# Mutating a nanobody against a UBC core domain-containing protein

The target is a bacterial UBC core domain-containing protein, or possibly one domain of it: MTPEVEIAIAELKQVFAEHKIDVDPEDQGGAYVVVHDLGIGERYTPSQTWVGFTINFQYPRSDVYPHFIDPDIHRFDGAGFGQGISGPINWHNRNAIQISRRSNHWNPTHDTAAIKLLKVLEWIRKQ

The starting nanobody, numbered sequentially along its chain, is: DVQLQASGGGSVQAGGSLRLSCVASQNLDSFLVLGWYRQVPGSQRERVALIVRRNTHYAGSVEGRFTISRDNAKNSIYLQMNNLKPEDSAVYYCRAANRKDYWGQGTQVTVSS

The two are predicted to dock like this:
Amino acid sequence: MTPEVEIAIAELKQVFAEHKIDVDPEDQGGAYVVVHDLGIGERYTPSQTWVGFTINFQYPRSDVYPHFIDPDIHRFDGAGFGQGISGPINWHNRNAIQISRRSNHWNPTHDTAAIKLLKVLEWIRKQ
Amino acid sequence: DVQLQASGGGSVQAGGSLRLSCVASQNLDSFLVLGWYRQVPGSQRERVALIVRRNTHYAGSVEGRFTISRDNAKNSIYLQMNNLKPEDSAVYYCRAANRKDYWGQGTQVTVSS
């Protein structure tokens, strides 16, 4: 992993310290990351999911998106997912639903994978 | 051996403001994560506000009302809490983390209706 990706992993481990995190190095210096048992709110069943994503070797110059969640997640009210959610798809040997939340103004100097994941979780909870 | 001393809690009426302070025993630039968390008895501790590098993040329930900040010269982390609501009542803990995880002792905030 590049030094910048290693720092991102360390930040993720501190922000999500109570969660299991799987890290698998990507060949060019990025990483595949899965954070387990994240709460997504009572609008969904199950109300917890793993969340997976790739940190590109060009990070922090590149945004961190898309994100991937457990394909068994459904809205509790039975409604379909809105815009920006698609699948099922295979990502890193997992069946998943893809969440495509590209940042409008990614700033390489202070935007981080850990804060991005928090923003994605809050977005999911509101859907 | 890193020590965090939290202060600034108290009792206020709904709609009021408080400013929490947390003084660290070493330079804040040595930490990856700075934050404020809160806990109500019988519940899990929840994230309120974070600084990661120069980026900030807020829980949805406090966004627009709370502001986290830092003063490196004073080794201090702040939480400005405006438009306080009864549901904001909790013990507030500051946190600083690098390879190790450090917590303040907590400061009680009580908001009455």
């Amino acid at each position: 992993m590049t030094p910048e990706v290693e720092i991102a992993i360390a930040e993720l481990k501190q922000v999500f310290a109570e969660h299991k995190i799987d890290v698998d190095p990507e060949d060019q210096g990025g990483a595949y990351v899965v954070v387990h048992d994240l709460g997504i709110g009572e609008r969904y069943t199950p109300s917890q999911t793993w969340v997976g994503f790739t940190i590109n070797f060009q990070y922090p110059r590149s945004d961190v998106y898309p994100h991937f969640i457990d394909p068994d997640i459904h809205r509790f009210d039975g409604a379909g997912f809105g815009q920006g959610i698609s699948g099922p798809i295979n990502w890193h040997n997992r069946n998943a639903i893809q969440i495509s939340r590209r940042s409008n103004h990614w700033n390489p100097t202070h935007d981080t994978a850990a804060i991005k994941l928090l923003k994605v979780l809050e977005w999911i909870r509101k859907q | 051996d890193v020590q965090l001393q939290a202060s600034g809690g108290g009792s206020v009426q709904a709609g009021g403001s408080l400013r929490l302070s947390c003084v660290a025993s070493q330079n804040l630039d040595s930490f990856l994560v700075l934050g404020w968390y809160r806990q109500v008895p019988g519940s899990q501790r929840e994230r309120v506000a974070l600084i990661v590098r120069r980026n900030t993040h807020y829980a949805g329930s406090v966004e627009g009302r709370f502001t986290i900040s830092r003063d490196n010269a004073k080794n201090s982390i702040y939480l400005q809490m405006n438009n306080l609501k009864p549901e904001d009542s909790a013990v507030y803990y500051c946190r600083a983390a690098n390879r190790k995880d450090y917590w303040g002792q907590g400061t009680q905030v009580t908001v009455s209706s």

All structures and binding effects described here are computed predictions, not measurements.

1. With isoleucine in place of both Asn55 and Arg95, the binder is predicted to fall far short of the starting design, which remains the current lead. Asn55, in CDR2, hydrogen-bonds to target Asp111 and rests against target Ile115, while Arg95, in CDR3, hydrogen-bonds to target Gln14, including its backbone. The variant cannot be placed reliably on the target, plausibly because isoleucine side chains make no hydrogen bonds.

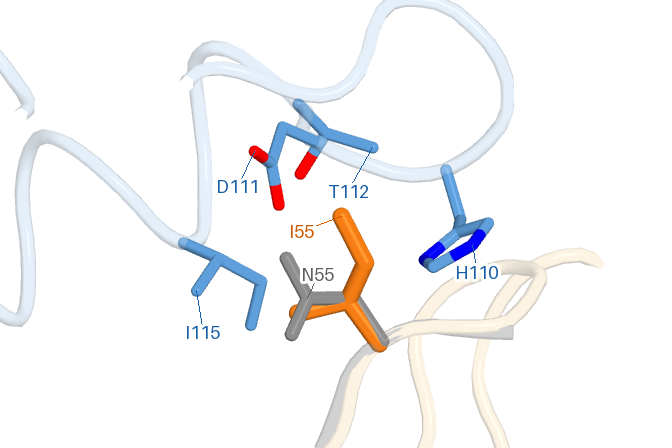
Isoleucine (orange) in place of Asn55 (gray), overlaid on the earlier pose, with target Asp111 and Ile115 in blue. Here and below, any dashes link polar atoms that lie close in one sampled model; a bond that most other predictions lack is treated as absent in the text.

2. The next variant has arginine in place of Val52, histidine in place of Asn98 and leucine in place of Asp101, and its predicted binding is far weaker than the current lead's. In the lead, Val52 nestles among target Glu11, Thr112 and Ile115, the Asn98 backbone hydrogen-bonds to target Gln14, and Asp101 grazes that glutamine. No dependable complex emerges. A long, charged arginine may not fit valine's site, though its effect is not isolated.

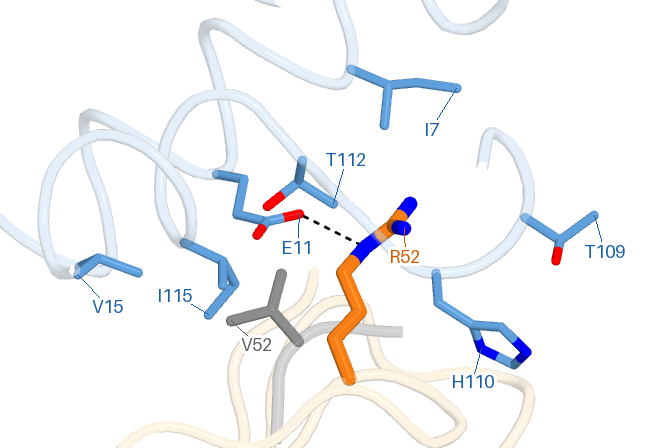
Arginine in place of Val52, with target Glu11, Thr112 and Ile115.

3. Putting lysine in place of Arg54 and serine in place of Asn98 is roughly neutral for predicted affinity, and neither is kept. Lysine lies against target His110 as arginine does. Position 98 bonds to target Gln14 through its own backbone, which probably explains why serine preserves the contact.

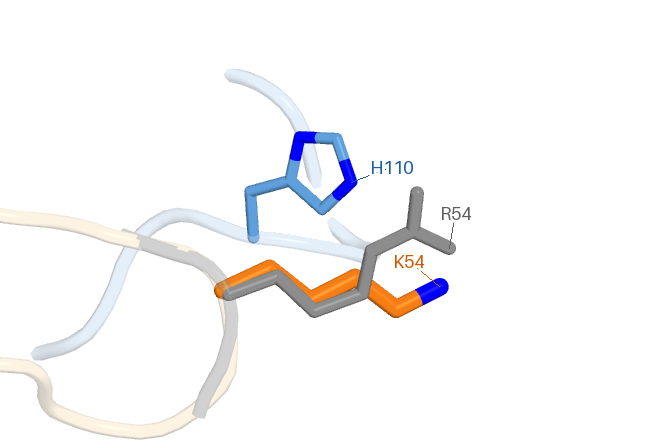
Lysine in place of Arg54, with target His110.

4. With arginine in place of Leu50, leucine in place of Val52 and serine in place of Ala59, the binder is expected to underperform the current lead badly. Leu50 and Val52 normally cover target Val15 and Ile115 respectively, whereas Ala59 only brushes target Glu122. The variant has no trustworthy placement, but added charge and bulk may disrupt this nonpolar patch.

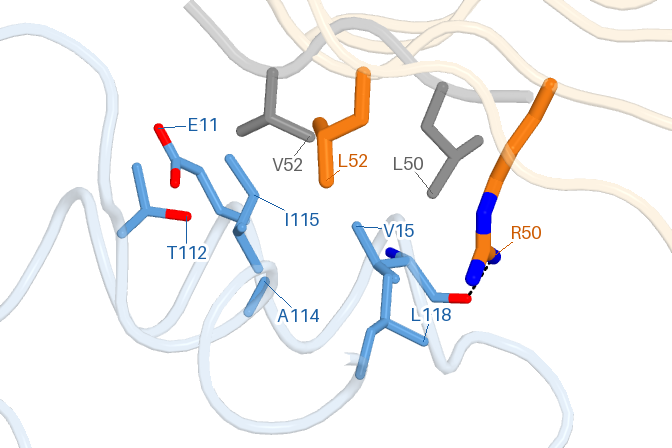
Leucine in place of Val52 and arginine in place of Leu50, with target Val15 and Ile115.

5. For the variant with methionine in place of Val52 and valine in place of Ala59, modelled binding is much weaker than the current lead's. Met52 keeps valine's partners and also reaches target Ala114, while position 59 still skims target Glu122. However, binder Val33 loses target Gln14 and Val15, and binder His57 loses target Ile115. The longer methionine may be holding other binder residues off the surface.

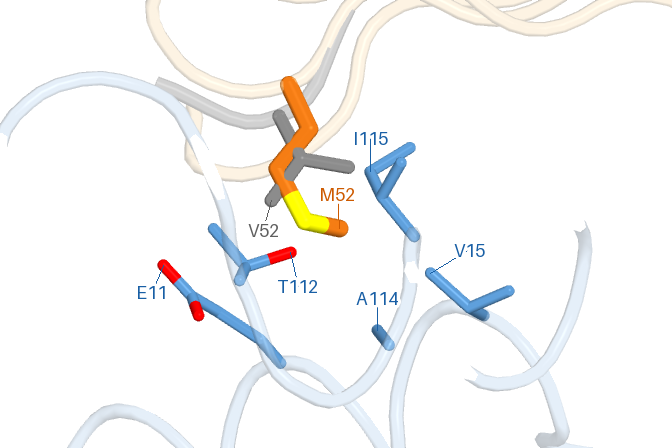
Methionine in place of Val52, with target Glu11, Thr112, Ala114 and Ile115.

6. Introducing alanine in place of Val33 and methionine in place of Arg95 sharply reduces predicted affinity. Val33, in CDR1, sits against target Gln14 and Val15, and Arg95 hydrogen-bonds to the same glutamine. No clear binding mode is found, perhaps because the pair removes both packing and hydrogen-bond donors from one spot.

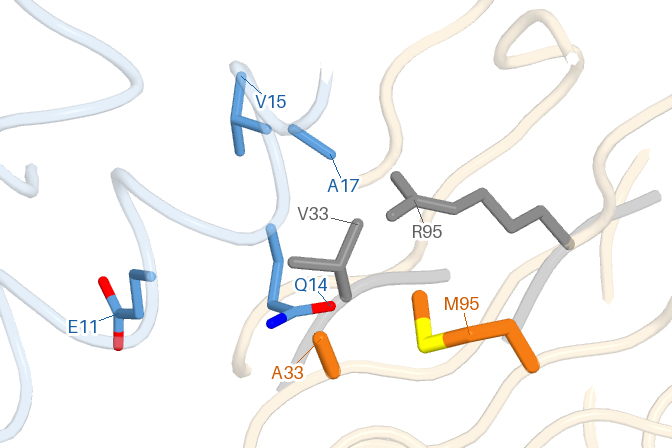
Alanine in place of Val33 and methionine in place of Arg95, with target Gln14 and Val15.

7. With methionine in place of Arg53, arginine in place of Asn55 and serine in place of Ala97, the binder is predicted to trail far behind the current lead. In the lead, Arg53 forms a salt bridge with target Glu11, Asn55 bonds to target Asp111, and Ala97 touches target Gln14. The new contacts are too uncertain to read, but uncharged methionine cannot preserve the salt bridge, which may contribute.

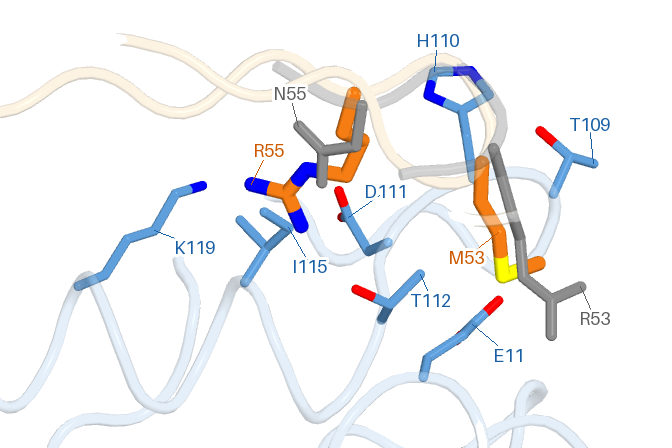
Arginine in place of Asn55 and methionine in place of Arg53, overlaid on the earlier pose, with target Glu11 and Asp111.

8. This variant carries isoleucine in place of Leu50, histidine in place of Val52 and tryptophan in place of Arg95, and its computed binding is far weaker than the current lead's. The original residues meet target Val15, Ile115 and Gln14 respectively. Rigid rings may crowd the latter two sites, although there is no reliable structure to confirm it.

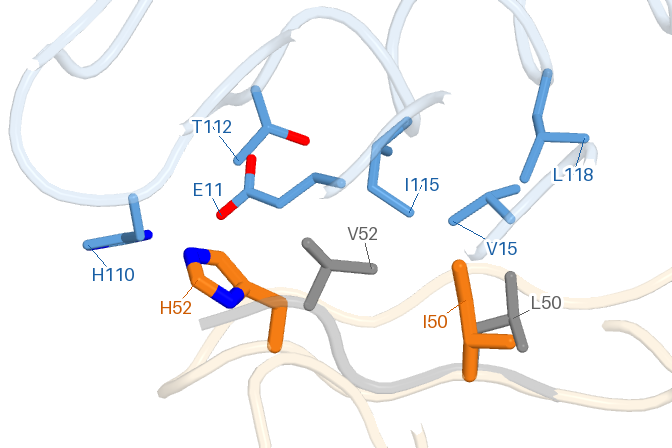
Histidine in place of Val52 and isoleucine in place of Leu50, overlaid on the earlier pose, with target Val15 and Ile115.

9. Using glutamine in place of Arg54, phenylalanine in place of His57 and glycine in place of Ala97 enhances predicted affinity, and this variant becomes the current lead. The ring at 57 moves from target Ile115 and Leu118 to Leu118 and Lys119, whose hydrocarbon portions could suit phenylalanine. Positions 54 and 97 let go of target His110 and Gln14. The whole binder also shifts: its Arg47 trades a hydrogen bond to the target Val15 backbone for a salt bridge with target Glu18, its Val52 takes over target Val15 from Leu50, and its Leu32 moves from target Ala10 to Glu11. The gain may come from this rearrangement, and no single mutation can be credited.

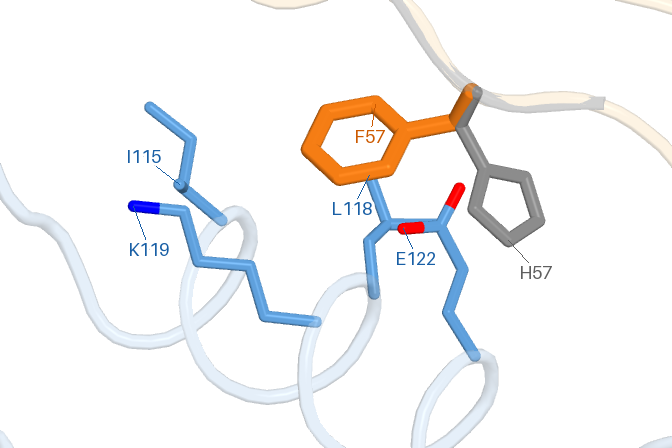
Phenylalanine in place of His57, with the earlier binder overlaid, beside target Ile115, Leu118 and Lys119.

10. With methionine in place of Val52, glutamine in place of Arg53 and valine in place of Asp101, the binder is predicted to underperform the current lead. Met52 adds contact with target Glu11 and Val101 with target Gln14, while binder Tyr37 and Arg99 gain hydrogen bonds. But Gln53 scarcely reaches the target, and target Glu11 loses both its salt bridge and its contact with binder Leu32. These losses appear to outweigh the additions.

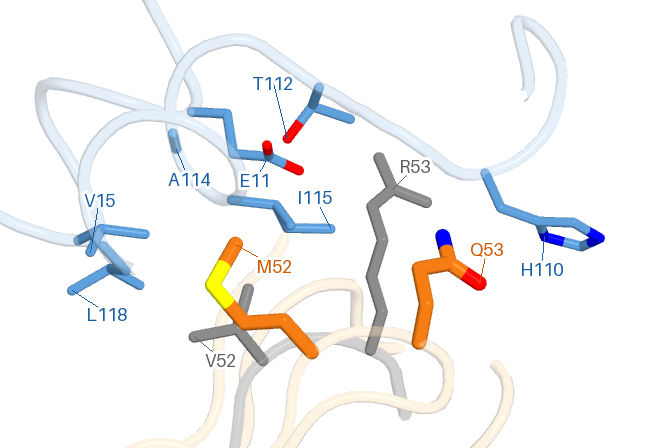
Methionine in place of Val52 and glutamine in place of Arg53, with target Glu11, Val15 and Ile115.

11. The variant with tryptophan in place of both Val52 and Asn98, plus lysine in place of Phe57, is expected to bind far more weakly than the current lead. Its position on the target is unresolved. Tryptophan is probably too large for the place Val52 occupies against target Val15 and Ile115, and Lys57 could bring a like charge near target Lys119.

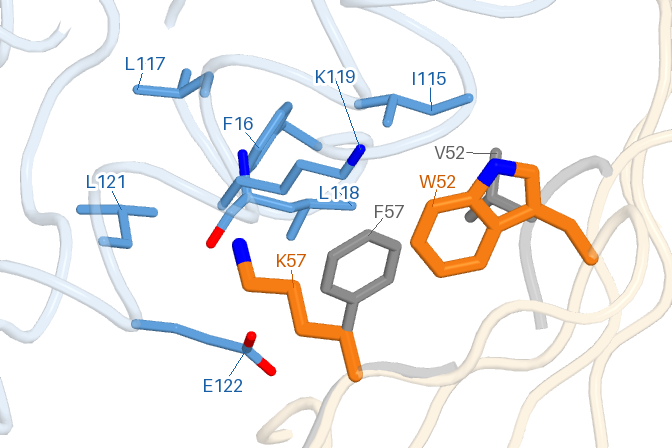
Tryptophan in place of Val52 and lysine in place of Phe57, overlaid on the earlier pose, with target Ile115, Leu118 and Lys119.

12. Putting lysine in place of Arg53, tyrosine in place of Asn55 and arginine in place of Asn98 reduces predicted affinity. Tyr55 stays against target Ile115 and adds a hydrogen bond to target Asp111, and Arg98 retains the backbone bond to target Gln14. Lys53 keeps target Ile115 but loses target Thr112 and the salt bridge to Glu11. Positive charge alone may be no substitute for arginine's reach and broad tip.

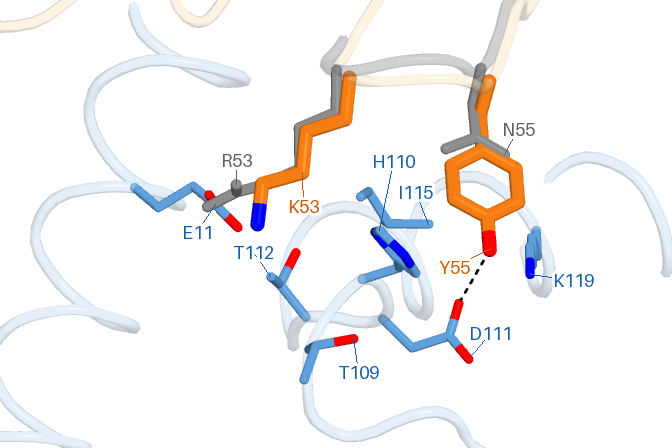
Lysine in place of Arg53 and tyrosine in place of Asn55, with target Glu11, Asp111 and Ile115.

13. With tryptophan in place of both Val52 and Phe57, and tyrosine in place of Asn98, the binder is modelled as far inferior to the current lead. No convincing complex results. Val52 and Phe57 already lie against the target helix bearing Ile115, Leu118 and Lys119, so enlarging both may keep CDR2 from seating there.

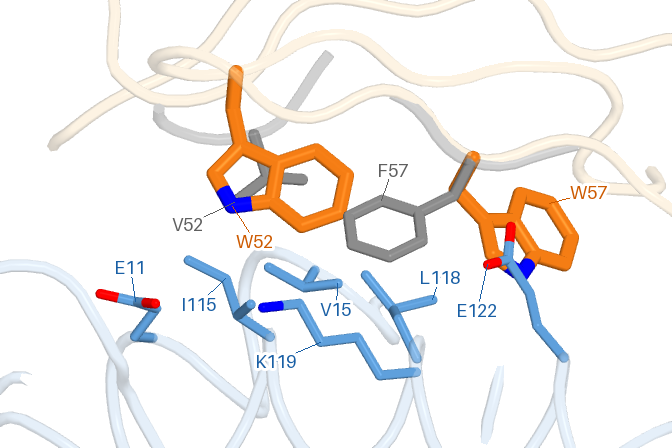
Tryptophan in place of Val52 and Phe57, overlaid on the earlier pose, with target Val15, Ile115 and Leu118.

14. Here the variant has phenylalanine in place of Arg53 and histidine in place of both Thr56 and Arg95, and its predicted binding is much weaker than the current lead's. Thr56 has no lasting contact to lose, but the arginines hold target Glu11 and the target Gln14 backbone. Removing them may be why no reliable placement is found.

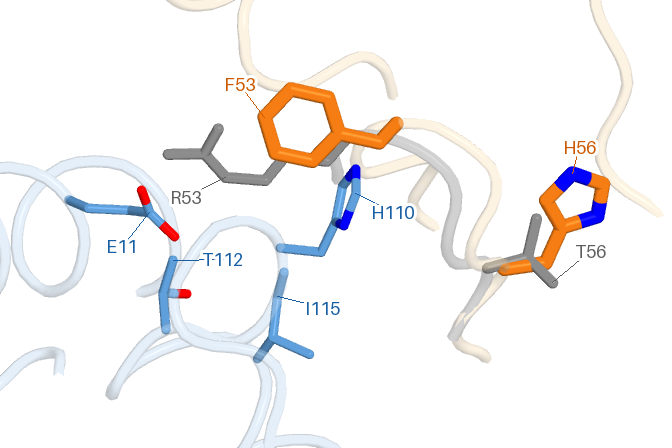
Phenylalanine in place of Arg53 and histidine in place of Thr56, overlaid on the earlier pose, with target Glu11 and Thr112.

15. Introducing methionine in place of Arg53 and valine in place of Arg95 greatly reduces expected affinity. The bound arrangement is again uncertain, and neither nonpolar side chain can reproduce the bonds to target Glu11 and Gln14. Since only the arginines change, at least one of them seems important.

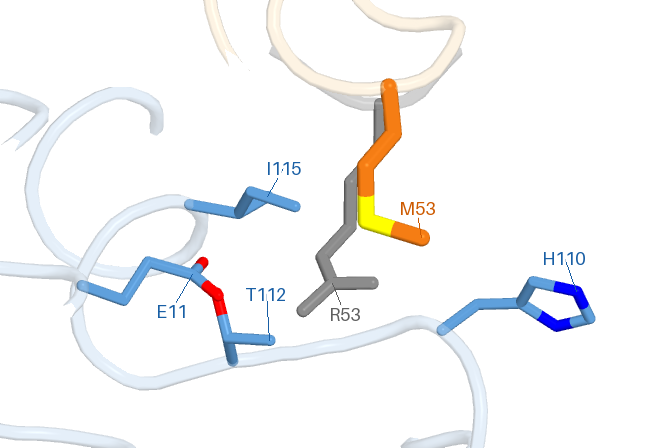
Methionine in place of Arg53, overlaid on the earlier pose, with target Glu11, Thr112 and Ile115.

16. With arginine in place of Asn55, tryptophan in place of Phe57 and tyrosine in place of Arg95, the binder is predicted to underperform the current lead by a wide margin. Arg55 leaves target Ile115 for His110 and a salt bridge with Asp111, Trp57 covers target Ile115 and Leu118, and Tyr95 hydrogen-bonds to target Gln14. The binder shifts, recovering some starting contacts while its Val52 loses target Val15 and its Arg53 loses target Ile115. The new contacts look favorable locally, so the cost may lie in the shift.

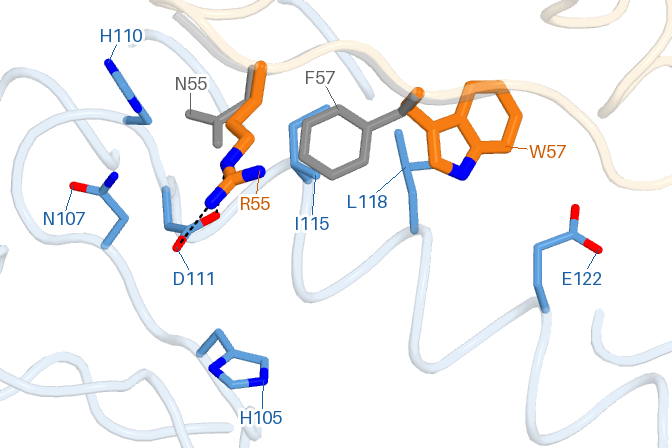
Tryptophan in place of Phe57 and arginine in place of Asn55, with the earlier binder overlaid, beside target Asp111 and Leu118.

17. Using glutamine in place of Arg53 and leucine in place of Phe57 markedly reduces computed affinity. The variant cannot be positioned with confidence. Glutamine lacks the charge that pairs with target Glu11, and leucine lacks the flat ring that lies against target Leu118 and Lys119, so either could contribute to this large drop.

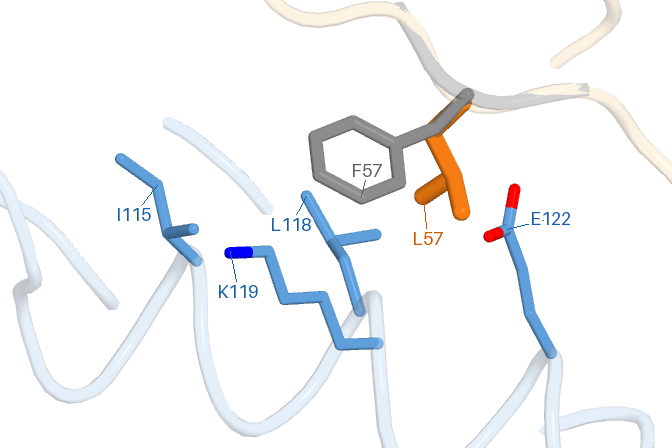
Leucine in place of Phe57, overlaid on the earlier pose, with target Leu118 and Lys119.

18. For the variant with alanine in place of Gly97 and lysine in place of Arg99, predicted binding is stronger than the current lead's, and both mutations are carried forward. Before and after, position 97 makes no persistent contact and position 99 only grazes target Gln14. The contacts do not explain the gain.

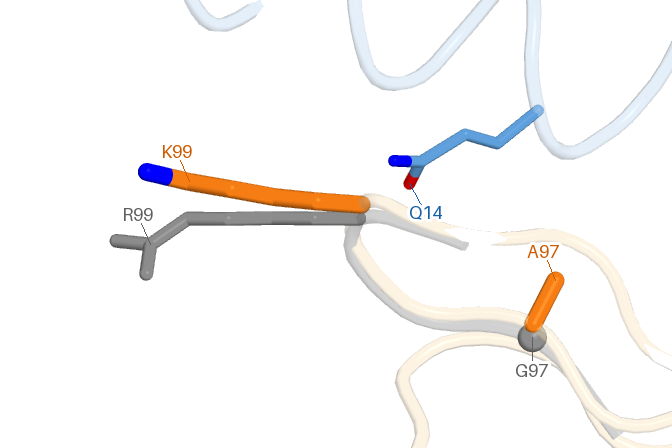
Lysine in place of Arg99 and alanine in place of Gly97, with target Gln14.

19. Putting tyrosine in place of Asn55, histidine in place of Phe57 and serine in place of Lys99 enhances predicted affinity, and all three are kept. Where Asn55 meets only target Ile115, Tyr55 also spreads over target Leu118, Lys119 and Glu122. His57 retains target Leu118 and exchanges Lys119 for Glu122. Both rings hydrogen-bond to that glutamate, and binder Glu63 no longer holds a like charge close to it. Ser99 remains marginal beside target Gln14. The polar rings plausibly suit this mixed nonpolar and charged surface, although neither is tested alone.

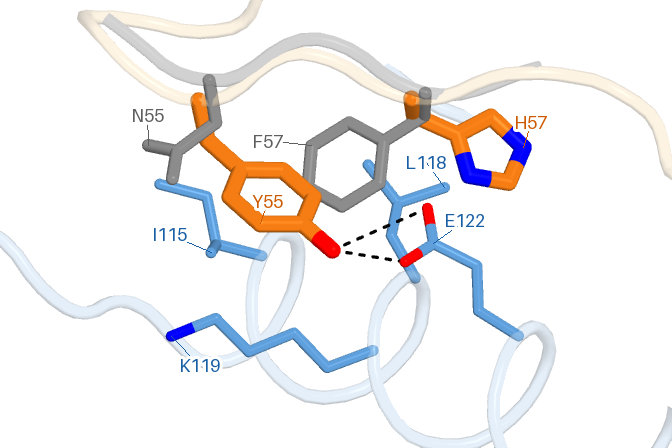
Tyrosine in place of Asn55 and histidine in place of Phe57, with target Ile115, Leu118, Lys119 and Glu122.

Variant 19 is the best design overall, with a confidently modelled interface and predicted binding far stronger than at the start: DVQLQASGGGSVQAGGSLRLSCVASQNLDSFLVLGWYRQVPGSQRERVALIVRQYTHYAGSVEGRFTISRDNAKNSIYLQMNNLKPEDSAVYYCRAANSKDYWGQGTQVTVSS

It carries glutamine in place of Arg54, tyrosine in place of Asn55 and serine in place of Arg99. Binder positions 57 and 97 have returned to their original residues.

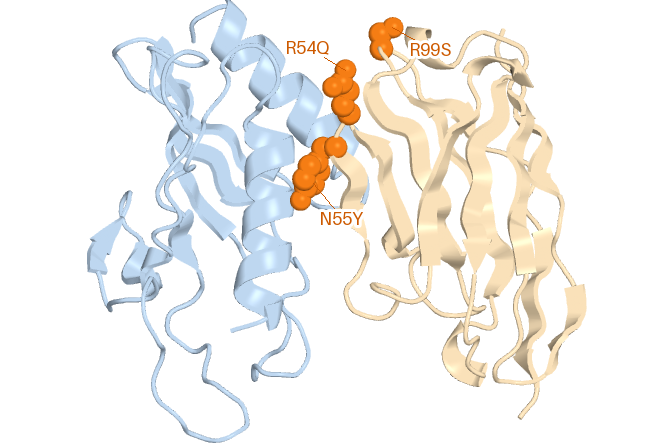
The final complex, with the target pale blue, the binder pale orange and side chains that differ from the start as orange spheres.

The predictions favor compact nonpolar side chains over target Val15 and Ile115, supplied by binder Val33 and Val52. Around them, they favor arginine at binder position 53 for the salt bridge to target Glu11, and arginine at 95 for the hydrogen bond to the target Gln14 backbone. Every variant that enlarges Val52 or replaces either arginine fares worse, though always with other mutations present.

Along the target helix from Ile115 to Glu122, the favored pairing is binder Tyr55 and His57, rings that can both pack and hydrogen-bond. Context appears to matter, since Tyr55 bonds elsewhere in the less successful variant 12, and Phe57 belongs to an earlier lead. The final model also uses framework charges, pairing binder Arg47 with target Glu18 and binder Glu63 with target Arg125 and Lys126, though neither position is tested by mutation.

Binder positions 54 and 99 look more permissive, and 98 keeps its backbone bond with several side chains. What the predictions discourage is bulk at 52, loss of the arginines at 53 and 95, and new contacts gained at the expense of the existing packing on target Val15 and Ile115.